# Exploring a minibinder for [ribosomal protein bS18]-alanine N-acetyltransferase

The target is a bacterial [ribosomal protein bS18]-alanine N-acetyltransferase.

Target sequence: MPVAIRPMTRSDIEQVTLIERACQPHPWDAGIFRRELDNPDARLVVAETAGCVAAFLVSWQVLDEVEIHNVCVAPAFRRQGLARALLTDLFTATEGARHFLEVRVGNLPAVRLYESLGFVRQAVRRRYYHDGEDALVMVREAGAAGIRP

Starting binder, the first template: MSEKLRKTLEELAEELEKIIEEAQKSGKESAEYEYYRKAGNHVILRLLRLYKETDSEEEQKAIREAAERMLETLAENFGENPEIRKILEKYMN

Co-folded model of the target and the binder:
Amino acid sequence: MPVAIRPMTRSDIEQVTLIERACQPHPWDAGIFRRELDNPDARLVVAETAGCVAAFLVSWQVLDEVEIHNVCVAPAFRRQGLARALLTDLFTATEGARHFLEVRVGNLPAVRLYESLGFVRQAVRRRYYHDGEDALVMVREAGAAGIRP
Amino acid sequence: MSEKLRKTLEELAEELEKIIEEAQKSGKESAEYEYYRKAGNHVILRLLRLYKETDSEEEQKAIREAAERMLETLAENFGENPEIRKILEKYMN
């Protein structure tokens, strides 16, 4: 089935919240998504297939700096390249910008995905998460093209 | 410094305080806590837009001083964020 990437709307929030809950034990609630839909610096998109919202991405941009906030794929749609598609769409929409994010050091699948898209490891924030896990800060410079470390 | 800029800087400082309060209410294990922590960084980054919009050295200095105060407040509550500091230095120097 073809995948469509489109702006998130308020009618998507119920499905987006369910996807978010499948990604986190303590997920963002619907109110956070509604707040972000009203945030002029935020870009919220969904990946839709067969009439279903299958994944979403939330990012913030100020000038040429883009922070990736949240990328989630519904369990039934994993391993179909949806996270890569959402990230590639973001890079096209924000061409010329620098992209950065924080990810748990133990989330090796996410780290590998980001590296395949041109992100490089920049720093470690010790004990950043509540459970004591370190965060890895990753950066994709403007004009990056899938550079390997 | 213009009265409009002064008022805007005060409003951003108040927004930062509210974000910190919401993070504390959410509990450190929650995804909401991490959301509010990043929202605090976003308040600081909005100062970049104000900085770029003015040619006044007096206003630029005021914006830099506000950014340093807000960064210190975030560091006290959420820990140092060297990436935001790098971004501030890139655009404000």

Nothing here is measured: every structure and every effect on binding is a model's prediction.

## 1. A31→P + A39→P + Y51→S + E80→G

Binder A31 rests on target P27 and W28, and A39 on target W60; Y51 and E80 make little or no contact. Does this mutant bind better or worse than the template?

Worse; predicted binding drops. P31 shifts to target H26, P39 keeps its partner, and the G80 backbone hydrogen-bonds to target R125. Both prolines fall in helix 2, whose backbone they probably strain.

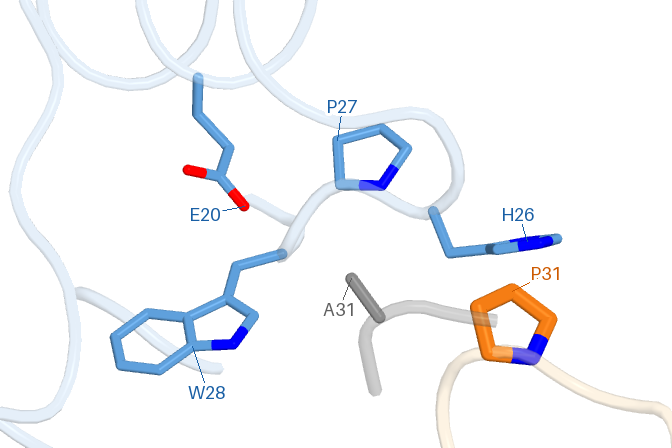
Binder A31→P, with the old side chain gray, the new one orange, and target E20, H26, P27 and W28 blue. Dashes in these pictures mark polar contacts in a single prediction; the description keeps to bonds found in a majority of the models.

## 2. E29→R + A31→K + Y35→N

Binder E29 touches target H130, while A31 and Y35 flank target W28. Y35 also meets target I32 and hydrogen-bonds to target E36. Are these mutations favourable?

They are predicted to be strongly unfavourable. No reliable bound arrangement emerges, so contacts cannot explain the result, though losing the aromatic ring may contribute.

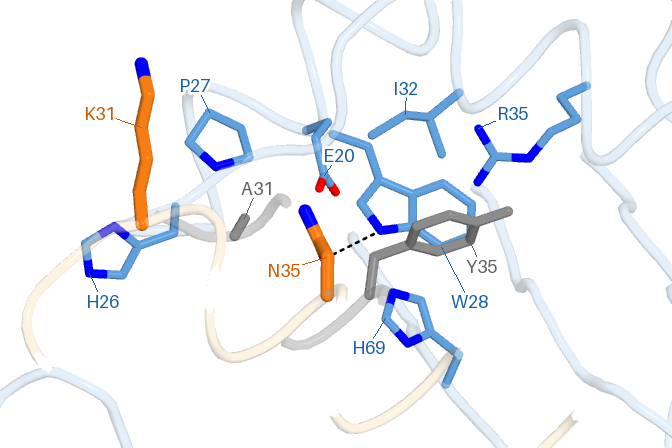
Binder Y35→N + A31→K near target P27, W28 and I32.

## 3. E83→I + K90→R

In binder helix 4, E83 lies against target F100 and forms a salt bridge with target R98; K90 pairs with target E65. What outcome should we expect?

Probably improved binding, and this mutant becomes the template. I83 nestles against target F100 and V137, while R90 keeps the salt bridge and meets target R98 despite their like charges. Isoleucine plausibly suits that nonpolar patch, although neither mutation is tested alone.

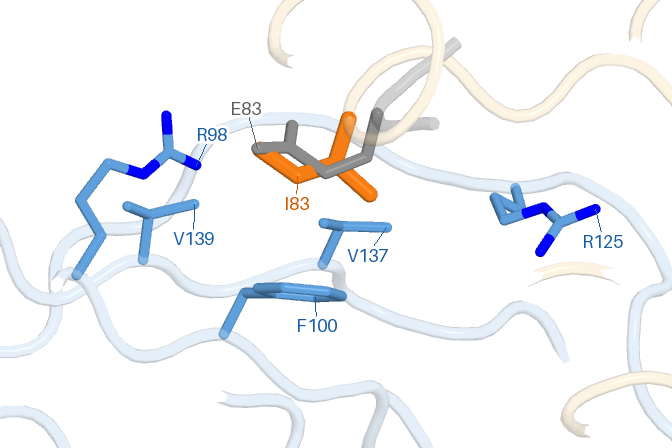
Binder E83→I among target R98, F100 and V137.

## 4. A31→I + H42→R

Binder A31 touches target H26, P27 and W28; H42 hydrogen-bonds to target D41 and leans on target W60. What happens to engagement?

It is predicted to weaken greatly. I31 keeps the same neighbours, but R42 trades target D41 for a salt bridge with target E36, and binder Y35 loses target W28. The larger side chains may unseat helix 2.

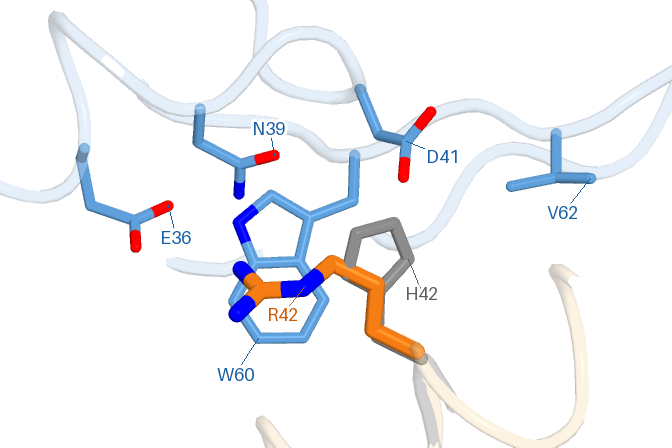
Binder H42→R with target E36, N39, D41 and W60.

## 5. R37→M + N41→Y + H42→D + I83→Y

Binder R37 and H42 hydrogen-bond to target Y128 and D41, respectively. N41 grazes target E67, and I83 covers target F100 and V137. Is this mutant affinity-enhancing, affinity-reducing or neutral?

Affinity-reducing, by prediction. Y83 adds target V139 and a hydrogen bond to target E65, but M37 and D42 lose their hydrogen bonds. Those losses, with an acid placed near target D41, may outweigh the gains.

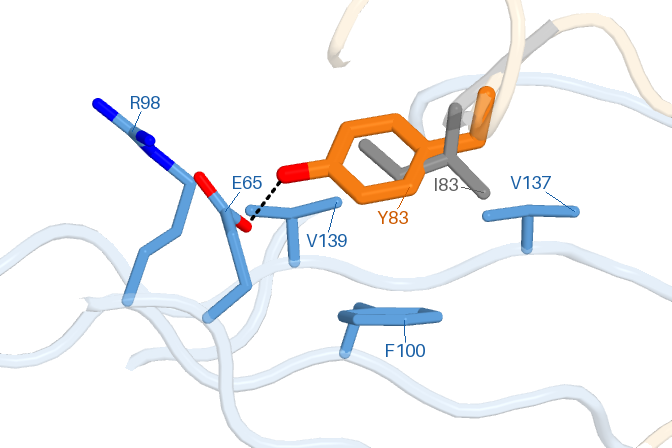
Binder I83→Y beside target E65, F100, V137 and V139.

## 6. E34→M + N41→G + Y91→R

Binder E34 touches target Y129, N41 skims target E67, and Y91 contacts target L63 and hydrogen-bonds to target E65. Will this mutant engage more strongly?

Yes, in the model, and it becomes the template. M34 retains target Y129, G41 has no lasting contact, and R91 forms salt bridges with target D64 and E65, while binder R90 loses its own. Matching that acidic pair may help, though the mutations' shares are unresolved.

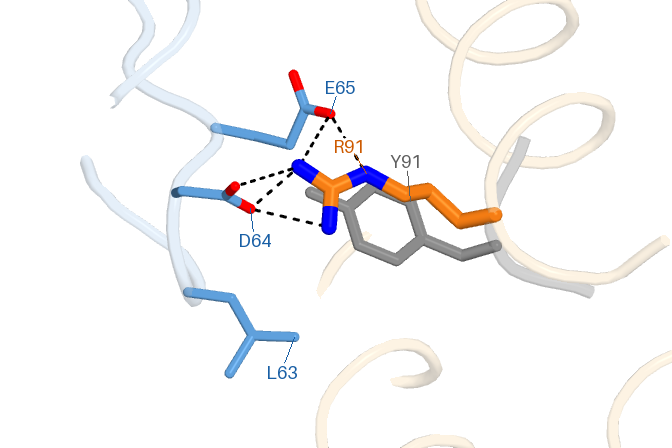
Binder Y91→R facing target L63, D64 and E65.

## 7. T8→G + E17→Q + Y36→Q + K86→E

Binder T8 and E17, in helix 1, have no stable target contact. Y36 brushes target R35, and K86 hydrogen-bonds to target Q122. Is binding better or worse?

Better; computed binding improves, and all four mutations join the template. E86 pairs with target R98, and binder R90 regains its bridge to target E65. Better charge matching is a plausible cause, but the other mutations could matter despite adding no contacts.

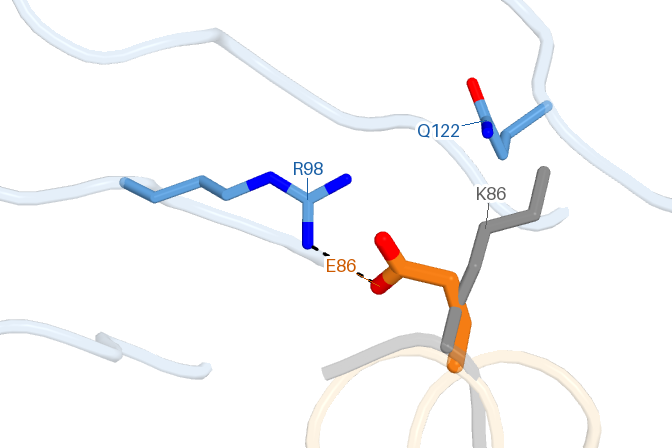
Binder K86→E with target R98 and Q122.

## 8. E29→F + L45→R

Binder loop residue E29 touches target H130 and hydrogen-bonds through its backbone to target H26. L45 sits on target V62. Is the change favourable?

Unfavourable, the model predicts. F29 adds target Y129, and R45 gains a salt bridge to target E67 and a hydrogen bond to the target E65 backbone. However, binder A31 loses target W28, suggesting that the new contacts compromise the fit elsewhere.

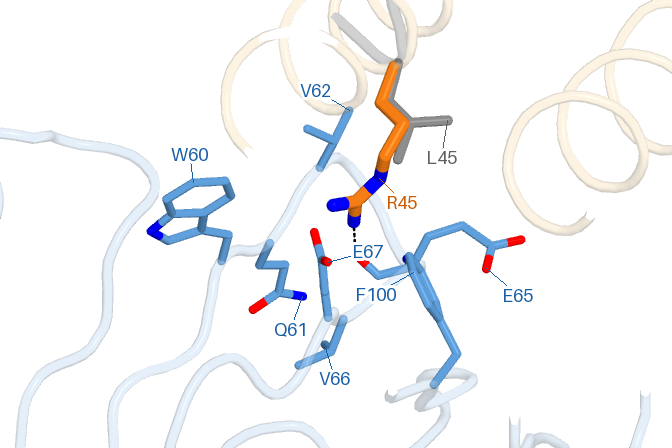
Binder L45→R among target V62, E65, E67 and F100.

## 9. M34→V + L45→M + R49→G

Binder M34 touches target H26 and Y129, and L45 touches target V62. R49 pairs with target D41 and hydrogen-bonds to the target Q61 backbone. What is the expected outcome?

Probably diminished binding. M45 extends to target E65 and F100, but V34 and G49 hardly reach the target. Shortening these side chains likely sacrifices more than methionine adds.

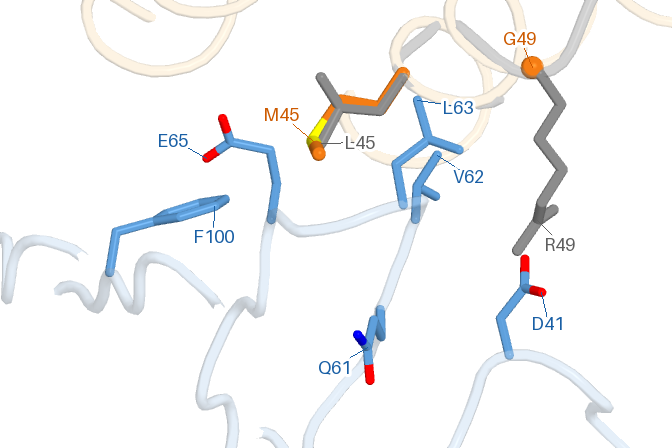
Binder L45→M + R49→G near target D41, Q61, V62 and F100.

## 10. E29→R + Y35→K + A39→I

Binder E29 meets target H130, Y35 spans target W28, I32, E36 and W60, and A39 also touches that last tryptophan. How does engagement respond?

It is predicted to weaken. R29 and I39 keep their partners. K35 pairs with target E36 but loses both tryptophans and approaches the positive target R35, so a salt bridge seems a poor substitute for ring packing.

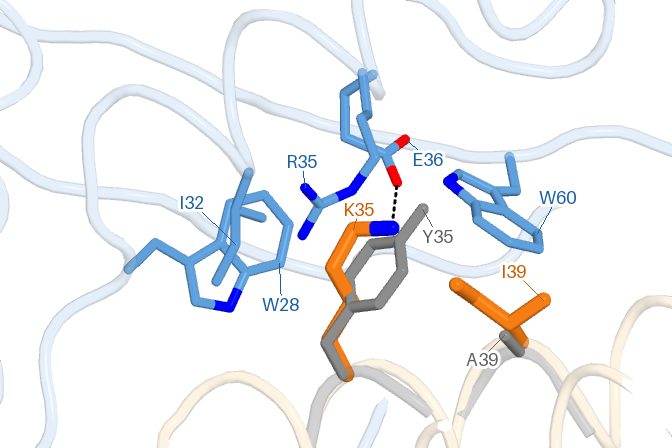
Binder Y35→K + A39→I with target W28, R35, E36 and W60.

## 11. E29→A + Y35→F + E80→M + I83→F

The binder's E29 and E80 backbones hydrogen-bond to target H26 and R125, and Y35 to target E36. I83 rests on target F100 and V137. Is affinity enhanced, reduced or unchanged?

Modelled affinity is reduced. The backbone bonds survive, and F35 packs as before but cannot make the hydroxyl's hydrogen bond. F83 adds target R98 and V139, while binder P82 loses target A123 and R125. Either the missing hydroxyl or crowding at 83 could contribute.

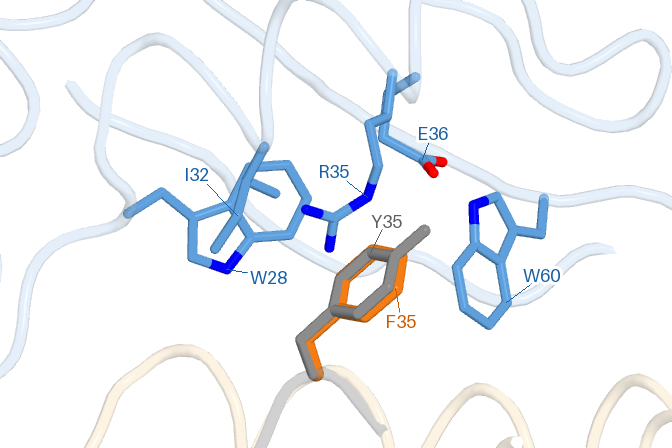
Binder Y35→F among target W28, I32, E36 and W60.

## 12. A31→Y + Y35→D + K52→L + R91→W

Binder A31 and Y35 share target W28, K52 touches target L63, and R91 bridges target D64 and E65. Are these mutations favourable or unfavourable?

Very unfavourable, by prediction. The binder sits differently, with Y31 grazing target Y129 and the other new residues making no steady contact. Disrupting both helix 2 and helix 4 probably undermines the original fit.

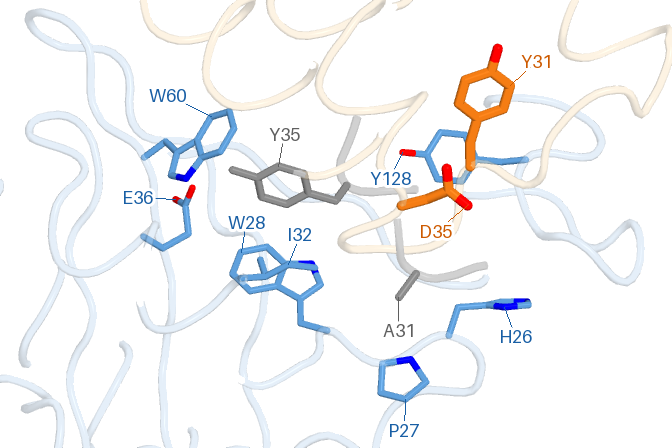
Binder Y35→D + A31→Y with target W28, I32, E36 and W60.

## 13. E29→D + E32→A + L45→E + R90→W

Binder E29 and L45 touch target H130 and V62, while E32 and R90 form salt bridges with target R35 and E65. What should we expect?

Probably much diminished binding. D29 and E45 keep their neighbours, but A32 and W90 lose contact. The likely costs are the broken bridges and an acid placed against nonpolar target V62.

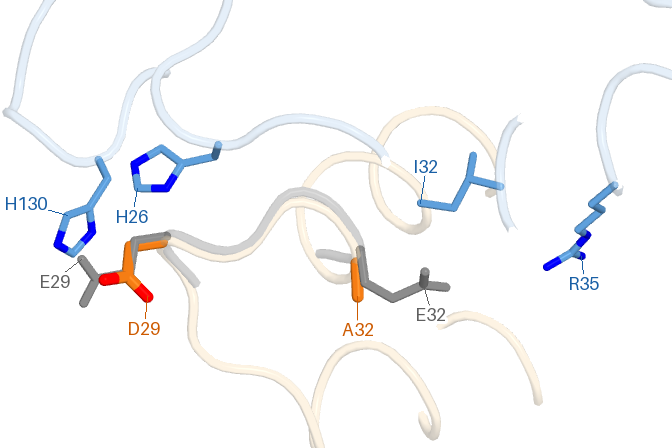
Binder E29→D + E32→A near target H26, R35 and H130.

## 14. K28→A + L45→F

Binder K28 only brushes target H130, and L45 lies on target V62. What follows for engagement?

Weaker engagement is predicted. A28 remains peripheral, and F45 adds target E65 and F100, but binder R49 loses its hydrogen bond to the target Q61 backbone. Every replacement tried at 45 accompanies a predicted loss, suggesting that leucine's shape fits well, though none is isolated.

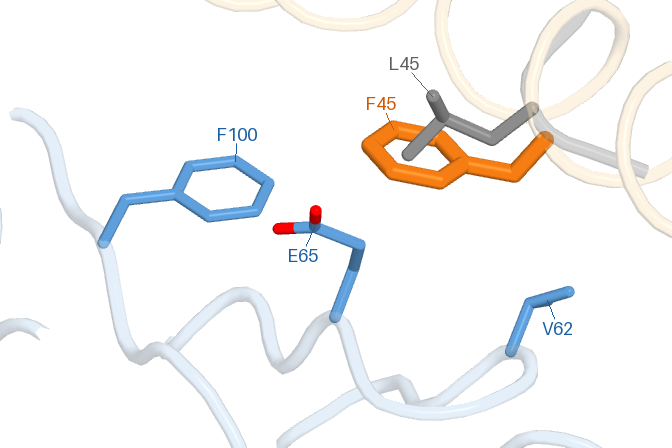
Binder L45→F beside target V62, E65 and F100.

## 15. E32→Q + K38→T + K52→L + R91→Y

Binder K38 lies along target W60 and H69 and pairs with target E67 and E102. E32 bridges to target R35, R91 to target D64 and E65, and K52 touches target L63. Does this mutant enhance or reduce affinity?

It sharply reduces predicted affinity. The binder repositions: Q32 meets target H26, T38 skims target Y128, and L52 and Y91 lack stable contacts. Removing several charge pairs together probably loosens its hold.

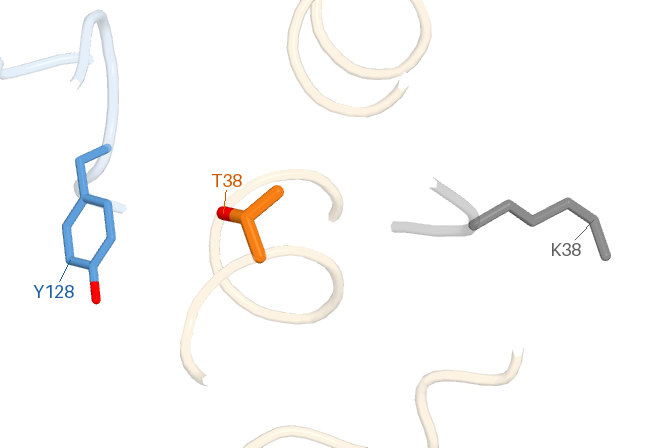
Binder K38→T near target Y128, with the old binder superimposed on the new pose.

## 16. E29→M + R37→L

Binder E29 contacts target H26 and H130, while R37 lies against target Y128 and hydrogen-bonds to its backbone. Will this mutant engage more strongly?

No, far less strongly in the model. M29 keeps both partners, but L37 scarcely reaches target Y128, and binder R49 and E80 also lose hydrogen bonds. Leucine lacks arginine's reach and side-chain donors, a likely cost, although M29 may share the blame.

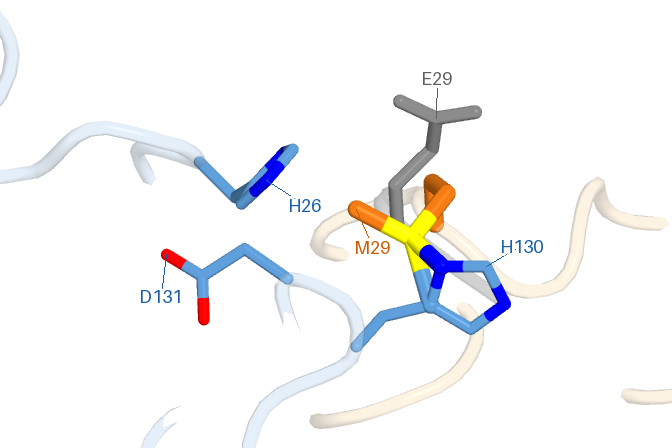
Binder E29→M with target H26, H130 and D131.

## What the target wants from a binder

The best design is mutant 7, which also carries the mutations of mutants 3 and 6. It is predicted to bind far better than the starting binder, with a confidently modelled interface.

Final sequence: MSEKLRKGLEELAEELQKIIEEAQKSGKESAEYMYQRKAGGHVILRLLRLYKETDSEEEQKAIREAAERMLETLAENFGENPIIREILERRMN

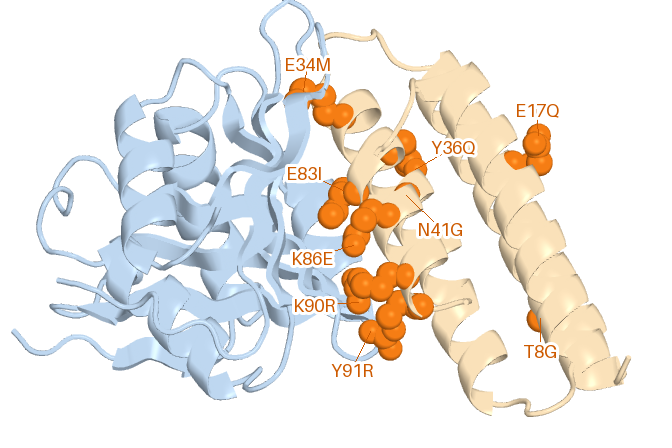
The final complex, with the target pale blue, the binder pale orange and side chains that differ from the start as orange spheres.

On binder helix 2, the predictions favour Y35, whose ring fits between target W28 and W60 while its hydroxyl reaches target E36. They favour small residues at 31 and 39, histidine at 42 and leucine at 45. Long, positive side chains suit 37 for target Y128, 38 for target E67 and E102, and 46 and 49 for target D41.

On helix 4, they favour isoleucine at 83 against target F100 and V137, an acid at 86 opposite target R98, and arginines at 90 and 91 by the acidic target D64 and E65.

They disfavour prolines in helix 2, bulk at 31, acids at 42 or 45, aromatic rings at 83, and stripping away the charged anchors. Because the mutations come in groups, each of these preferences is an inference. Across the mutants, extra contacts at one position often come with lost contacts at another, so the whole interface needs checking after each change.